# Side-chain changes in a minibinder against a cytochrome c-552/4 domain-containing protein

The target is a cytochrome c-552/4 domain-containing protein from Spirochaetota, and the sequence used may represent one domain of it. The site spans helices and adjoining loops, where hydrophobic side chains lie beside charged ones.

Target sequence: MRIYIVWLLLLFAFLAARKNASFVGVAVCKKCHESEAIGNQYKSWQQSPHAKAYLLLKQEKALSLAKELSIENPSDNEKCLACHTTGLGKNPALWEDGVGCESCHGPGNMYNSYENHVALGNREVAYKKALSFGMYPILGTDGIKAREKVCRSCHNEKRPCYPKDPAEQQHQYLPLQLIADFAFPHRLRR

Starting minibinder, 63 residues: SFEEFLADLNRKELKTVLAYVEERIAQYSSSSSSSSSSSSYRERVLEAYKEMKRLVERRLYGR

Modelled complex:
């Protein structure tokens, strides 16, 4: 009887510890990734449309589309936030990040630390460490399926803002554009 | 562009991309049974993967 209770408590503690991935926000990533020494990935992202994705929900085009969809306020609507923010909009403090680093690379509460992210002189070891702490396996040609899945979670025909006009649908994100146009390089230096 | 993406790949990496593209072509060629999404969109996606295959094969085999 006592042995089973101890094993149940250990199992419960083990299961509870496994579920704690969470998003930390672009400001955490920026502390290191704005450095020119490693390539200033923050600047490349900041200049991209993904950085502005939440602000787009406040603009006239989004308000007009929301009215057509019977959505009162797209900037706090769950269906809009799912693609225009990081982490499905679950943390309002992160909404203004738009589609931040973690939207592509995964929630960073565990891998953002120096210990879990860096192996000086060995980027493959550093990447494997980050993967074991929740980074998404999207890098390189080996990661092409994982990258497609991340991109297609928003860039698909089922999203609320997918155009109904067939002429506009011709310009929608296609697999060729997915791999080439939106997998823009912001490589580490050194 | 996809051609620019391919330009930096070695032969092993190009074969990895080819295998991915072939898998997607097979997937979209055979999955007409749940065509609840637009058949026009599905056909455009299939065409895009076929074009990607052609481009990868040109890099690998010079065709």
């Amino acid at each position: 009887m006592r042995i089973y209770i101890v094993w149940l408590l250990l199992l419960f503690a083990f299961l509870a510890a496994r579920k704690n991935a969470s998003f930390v926000g672009v400001a955490v990533c920026k502390k290191c990734h704005e450095s020119e020494a490693i390539g200033n990935q923050y600047k490349s992202w900041q200049q991209s449309p993904h950085a502005k994705a939440y602000l787009l929900l406040k603009q006239e085009k989004a308000l007009s589309l929301a009215k057509e969809l019977s959505i009162e306020n797209p900037s706090d609507n769950e269906k809009c936030l799912a693609c225009h923010t990081t982490g499905l909009g679950k943390n309002p403090a992160l909404w203004e990040d738009g589609v931040g680093c973690e939207s592509c690379h995964g929630p960073g509460n565990m891998y953002n630390s120096y210990e879990n992210h860096v192996a000086l002189g060995n980027r493959e070891v550093a990447y494997k460490k980050a993967l074991s702490f929740g980074m998404y396996p999207i890098l390189g040609t080996d990661g092409i399926k994982a990258r497609e899945k991340v991109c297609r979670s928003c860039h698909n025909e089922k999203r609320p803002c997918y155009p109904k006009d067939p002429a506009e649908q011709q310009h929608q994100y296609l697999p060729l554009q997915l791999i080439a146009d939106f997998a823009f390089p912001h490589r580490l230096r050194r | 562009s996809f051609e620019e993406f391919l330009a930096d790949l070695n032969r092993k990496e190009l074969k990895t991309v080819l295998a991915y593209v072939e898998e997607r072509i097979a997937q979209y060629s055979s999955s007409s049974s749940s065509s609840s999404s637009s058949s026009s969109y599905r056909e455009r996606v299939l065409e895009a993967y076929k074009e990607m295959k052609r481009l990868v094969e040109r890099r690998l085999y010079g065709r």

Initially, binder helix 1 rests against target Leu176 and Ile179, helix 2 runs along target Thr141, Ile144, Lys145 and Glu148, and helix 3 reaches target Arg152 and Pro175. All structures and binding outcomes here are computed predictions, not measurements. Each mutant is made from, and compared with, the best design so far.

## Y20L and R24Y

This pair of helix 2 changes is expected to reduce affinity. Binder Tyr20 lies against target Ile144, Lys145, Glu148 and Ile179 and hydrogen-bonds to Glu148, whereas leucine reaches only Ile144 and Lys145. Binder Tyr24 hydrogen-bonds to target Glu148 in place of the arginine's salt bridge, and the binder shifts. Either reduced packing or the lost charge pair could be responsible, and neither change is kept.

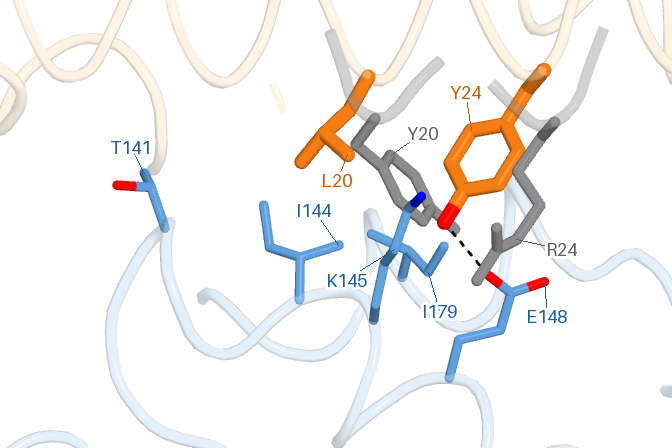
Y20L and R24Y near target Ile144, Lys145 and Glu148, with old side chains in gray, new ones in orange and target residues in blue. Here and below, any dashes link polar atoms that lie close in one sampled model; a bond that most other predictions lack is treated as absent in the text.

## Y20H and A48Y

Predicted binding is about the same with Y20H and A48Y. Binder His20 retains the hydrogen bond to target Glu148 and touches Ile144 and Leu176. In helix 3, binder Tyr48 adds a hydrogen bond to target Gln170 and contact with Leu174, but neighboring binder residues lose their packing against target Pro175. Gains and losses may cancel, and the starting design stays.

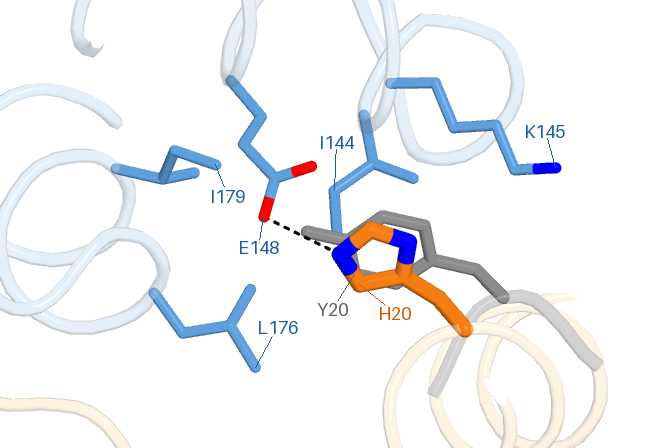
Y20H beside target Ile144, Glu148 and Leu176.

## F2M and R44L

F2M with R44L is expected to leave affinity essentially unchanged. In helix 1, binder Met2 keeps the phenylalanine's contact with target Leu176 but not Ile179. In helix 3, binder Leu44 lies against target Gln169 and Gln170 without the arginine's hydrogen bond to the Gln169 backbone. That bond appears dispensable, though the mutant is not adopted.

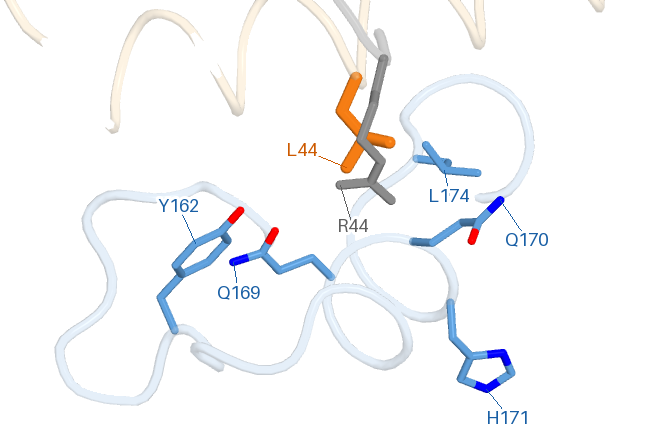
R44L near target Gln169, Gln170 and Leu174.

## D8N, V17H and R44G

Together, these changes are predicted to diminish binding. Beforehand, binder Asp8 in helix 1 forms a salt bridge with target Arg187, Val17 in helix 2 touches target Thr141, and Arg44 bonds to target Gln169. The mutant cannot be placed reliably, so its contacts are unknown. A lost charge, crowding at position 17 or a helix loosened by glycine could each contribute, and all are discarded.

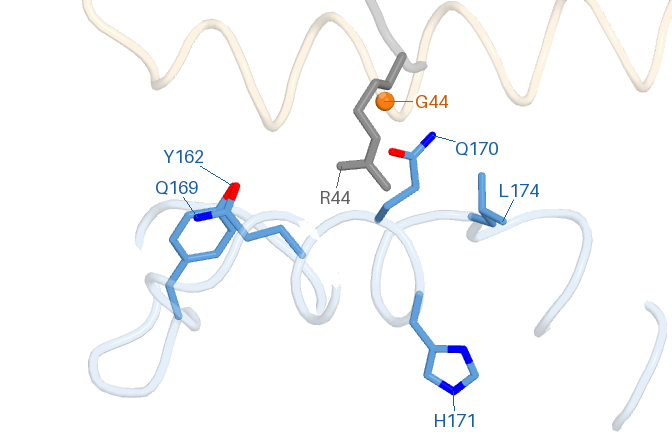
R44G with target Tyr162, Gln169 and Gln170.

## E13S and Y41A

The E13S, Y41A mutant is expected to be a weaker binder. In helix 2, binder Ser13 touches target Thr141 as the glutamate does. In helix 3, however, alanine gives up binder Tyr41's hydrogen bond to target Arg152 and its packing against Glu157. Removing the tyrosine is the likelier cause, although it is not tested alone. Both original residues stay.

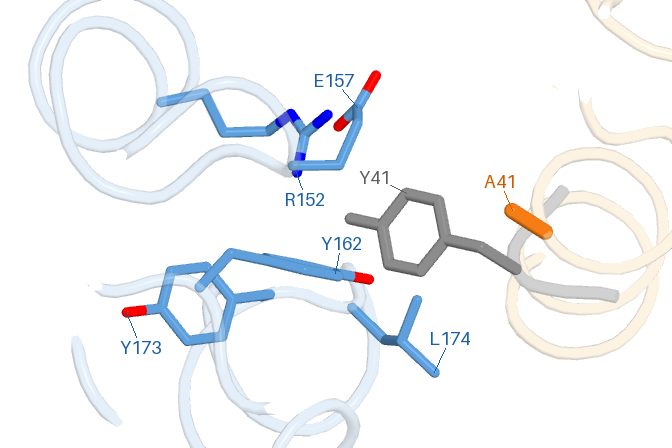
Y41A beside target Arg152, Glu157 and Tyr162.

## F5Y and V17R

Predicted binding is much weaker with F5Y and V17R. In the starting design, binder Phe5 in helix 1 contacts target Ile179 and binder Val17 contacts target Thr141; the mutant yields no trustworthy complex. A long, charged arginine may fit poorly in the valine's place, but this pair alone cannot separate that effect from the added hydroxyl. The mutant is set aside.

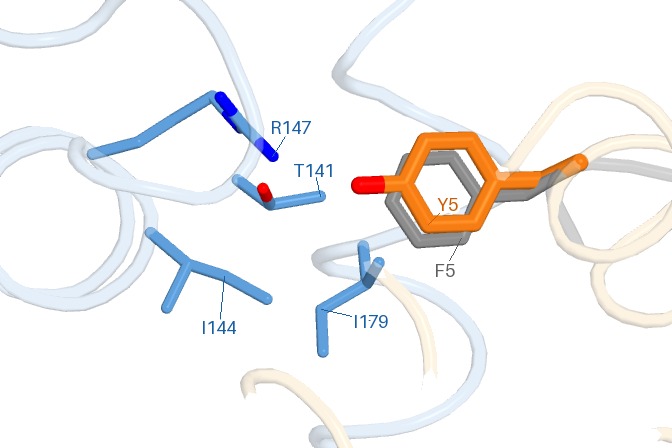
F5Y, laid onto the earlier design's pose, near target Ile144, Arg147 and Ile179.

## Y20I, E23Y and Y41Q

This combination is expected to reduce affinity sharply. It removes the binder tyrosines that hydrogen-bond to target Glu148 and Arg152, along with the salt bridge from binder Glu23 in helix 2 to target Lys145. The new contacts cannot be assigned with confidence. Disturbing helices 2 and 3 together plausibly leaves too little to anchor the binder, and the starting design stands.

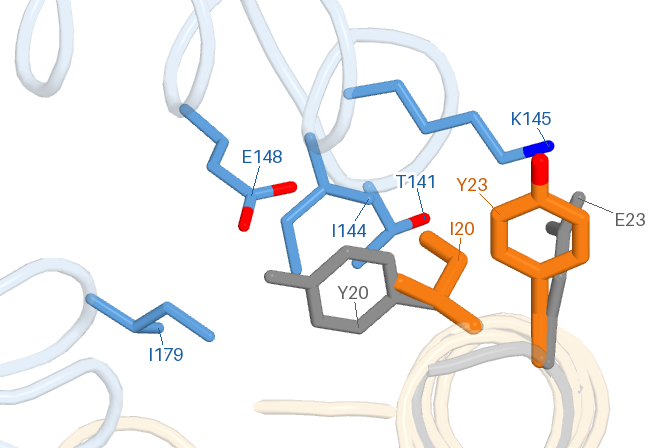
Y20I and E23Y, superposed on the earlier design's pose, with target Ile144, Lys145 and Glu148.

## L9Y and R24Y

L9Y with R24Y is predicted to diminish binding. Binder Leu9, in a loop, originally touches target Thr141, while binder Arg24 pairs with target Glu148. The mutant's placement is uncertain, and it is dropped. Both mutants containing R24Y fare worse, which suggests that the salt bridge is useful, but each carries another change.

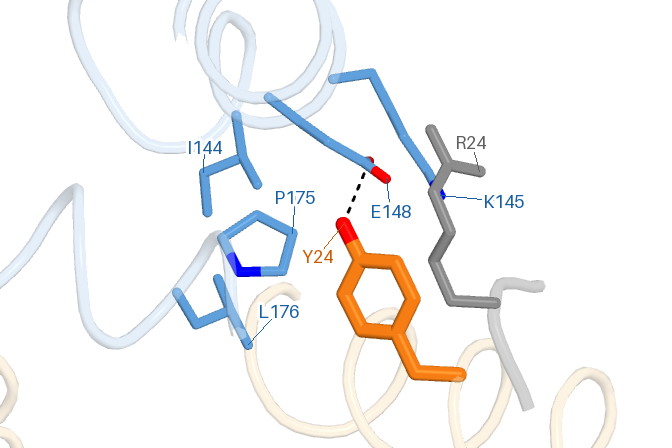
R24Y near target Lys145 and Glu148.

## F2V and R44Y

Little difference in affinity is expected from F2V and R44Y. The shorter binder Val2 loses the phenylalanine's packing against target Leu176 and Ile179 and only grazes Gln177 and Ala180. Binder Tyr44 lies against target Gln170 and Leu174, giving up the bond to Gln169. Both positions seem tolerant, and neither change is carried forward.

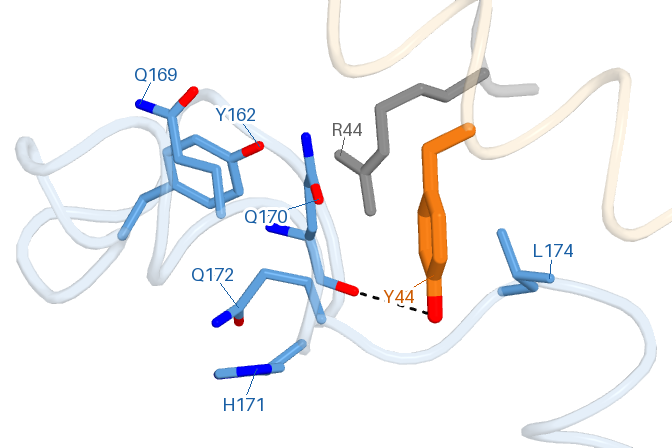
R44Y beside target Gln169, Gln170 and Leu174.

## F5Y and R44S

F5Y with R44S is predicted to boost binding. The ring at binder position 5 moves from target Ile179 to Ala180, while binder Ser44 loses the bond to target Gln169 and scarcely reaches Gln170. These contacts do not explain the gain. The result does suggest that V17R is the main liability in the earlier F5Y mutant. This pair is kept in the best design so far.

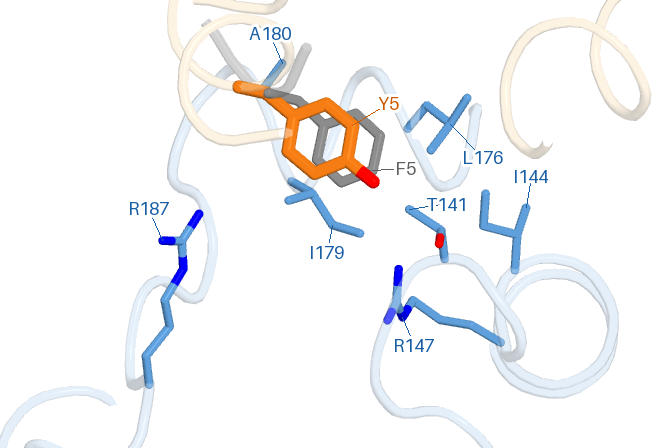
F5Y among target Arg147, Ile179 and Ala180.

## Y20F and S31A

With Y20F and S31A, predicted binding holds steady. Binder Phe20 loses the hydrogen bond to target Glu148 but still lies against Ile144, Lys145 and Glu148, and it adds Ile179. Binder loop position 31 makes no lasting contact as either residue. The ring at position 20 thus appears to suffice without its hydroxyl. The mutant is not retained.

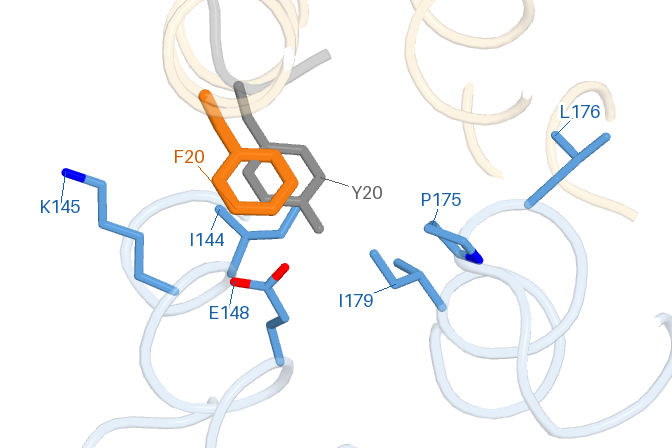
Y20F near target Ile144, Lys145, Glu148 and Ile179.

## Y20F, S36G and A48S

These changes together are expected to enhance affinity. Binder Phe20 behaves as in the preceding mutant, and loop residue Gly36 brushes target Glu157 and Lys158, where serine has no stable contact. Binder Ala48 only skims target Leu174, but Ser48 rests on target Pro175 and hydrogen-bonds to the Leu176 backbone.

Since Y20F is neutral alongside S31A, this new bond is a plausible source of the gain, though glycine's flexibility may also help. All three changes are carried forward.

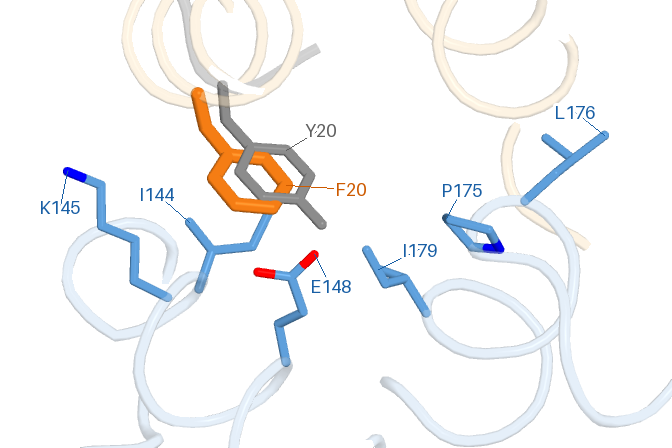
Y20F with target Ile144, Lys145, Glu148 and Ile179.

## S37F and V45S

The S37F, V45S mutant is expected to be a stronger binder. In the binder loop, Ser37 hardly meets target Glu157, whereas Phe37 spreads across Asn156, Glu157 and Lys158, and the backbone of binder Ser38 gains a hydrogen bond to target Glu157. In helix 3, binder Ser45 trades the valine's contact with target Pro175 for a hydrogen bond to Arg152.

A ring can cover the carbon portions of polar side chains, and a hydroxyl suits a nearby arginine, so either change may contribute. Both join the best design so far.

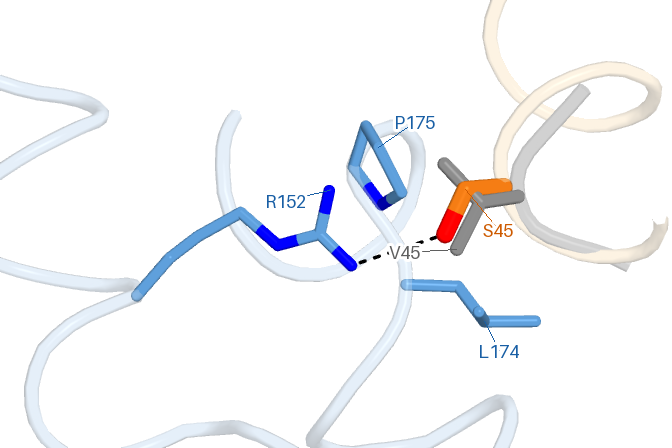
V45S beside target Arg152, Leu174 and Pro175.

## Y5D and S48E

Y5D with S48E leaves predicted binding about level. Binder Tyr5, which now hydrogen-bonds to target Arg147 and touches Ile179 and Ala183, gives way to an aspartate bonded to the target Asp181 backbone. Binder Glu48 keeps the bond to the target Leu176 backbone and adds one to Gln170, but binder Ser45 loses its bond to target Arg152. The exchanges may offset each other, and neither change is kept.

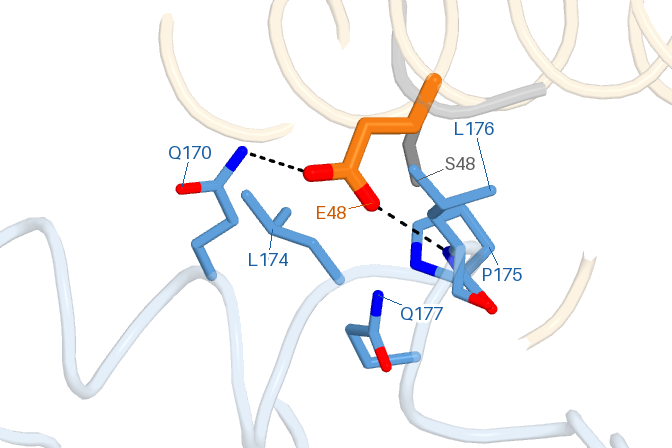
S48E near target Gln170, Pro175 and Leu176.

## E13T and F20N

This pair is predicted to diminish binding greatly. Before the changes, binder Glu13 touches target Thr141 and binder Phe20 covers target Ile144, Lys145 and Glu148; afterward, no dependable arrangement emerges. A small, polar asparagine probably cannot replace the ring's surface, although threonine may also disfavor the helix. The mutant is rejected.

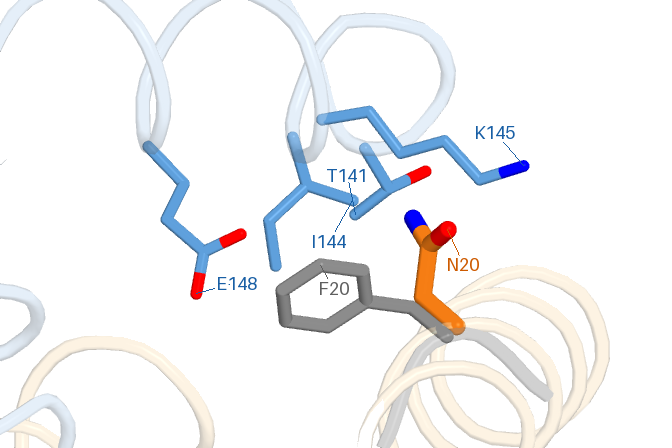
F20N, placed on the earlier design's pose, beside target Ile144, Lys145 and Glu148.

## F20A and E23Q

A much weaker binder is expected from F20A and E23Q. Alanine removes the binder ring that covers target Ile144, Lys145 and Glu148, and neutral glutamine cannot reproduce binder Glu23's salt bridge to target Lys145. The model settles on no reliable complex, perhaps because both changes undermine the same patch. The best design so far is unchanged.

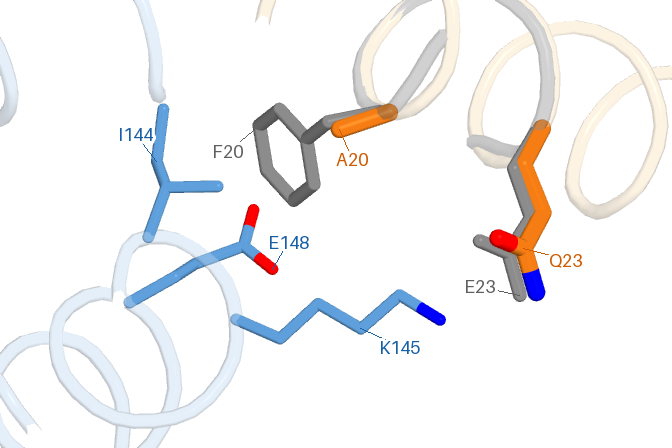
F20A and E23Q, overlaid on the earlier design's pose, with target Ile144, Lys145 and Glu148.

## F20L, F37L and S48R

Predicted binding is far weaker with F20L, F37L and S48R. Leucines replace the binder rings facing target Ile144 and Glu157, and a bulky arginine replaces the serine bonded to the target Leu176 backbone. Without a credible placement, the cause cannot be assigned, though the loss agrees with the other nonaromatic replacements at binder position 20. None of these changes is kept.

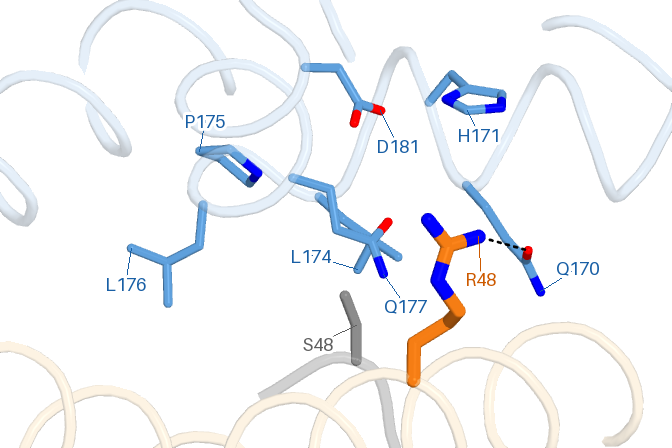
S48R near target Leu174, Pro175 and Leu176.

## The design with F5Y, Y20F, S36G, S37F, R44S, V45S and A48S

The best design overall is the mutant obtained on adding S37F and V45S. It is expected to be a much stronger binder than the starting design, and its interface is modeled with confidence.

Final sequence: SFEEYLADLNRKELKTVLAFVEERIAQYSSSSSSSGFSSSYRESSLESYKEMKRLVERRLYGR

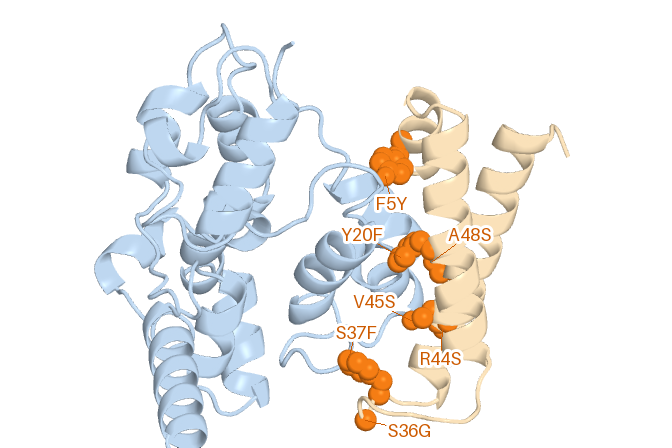
The whole final complex, with the target in pale blue, the binder in pale orange and side chains that differ from the start as orange spheres.

## What the target wants from a binder

Because every mutant combines changes, preferences at single positions are inferences. Most consistently, the predictions favor an aromatic ring at binder position 20, against target Ile144, Lys145 and Glu148. Phenylalanine and tyrosine both serve, and histidine appears tolerated. Around that ring, they favor a compact hydrophobic Val17 and complementary charges, with binder Glu23 facing target Lys145 and binder Arg24 facing target Glu148.

In the binder loop and helix 3, the predictions favor aromatic Phe37 and Tyr41 against target Asn156 and Glu157. The hydroxyls of binder Tyr41, Ser45 and Tyr49 engage target Arg152, and that of binder Ser48 reaches the target Leu176 backbone. Binder Phe2, Tyr5 and Met52 cover the hydrophobic surface around target Ile179, although positions 2 and 5, like 44 and 48, accept varied side chains.

The predictions disfavor mutants that put an aliphatic residue or asparagine at binder position 20, introduce histidine or arginine at 17, remove Tyr41, or give up the charge at 23 or 24.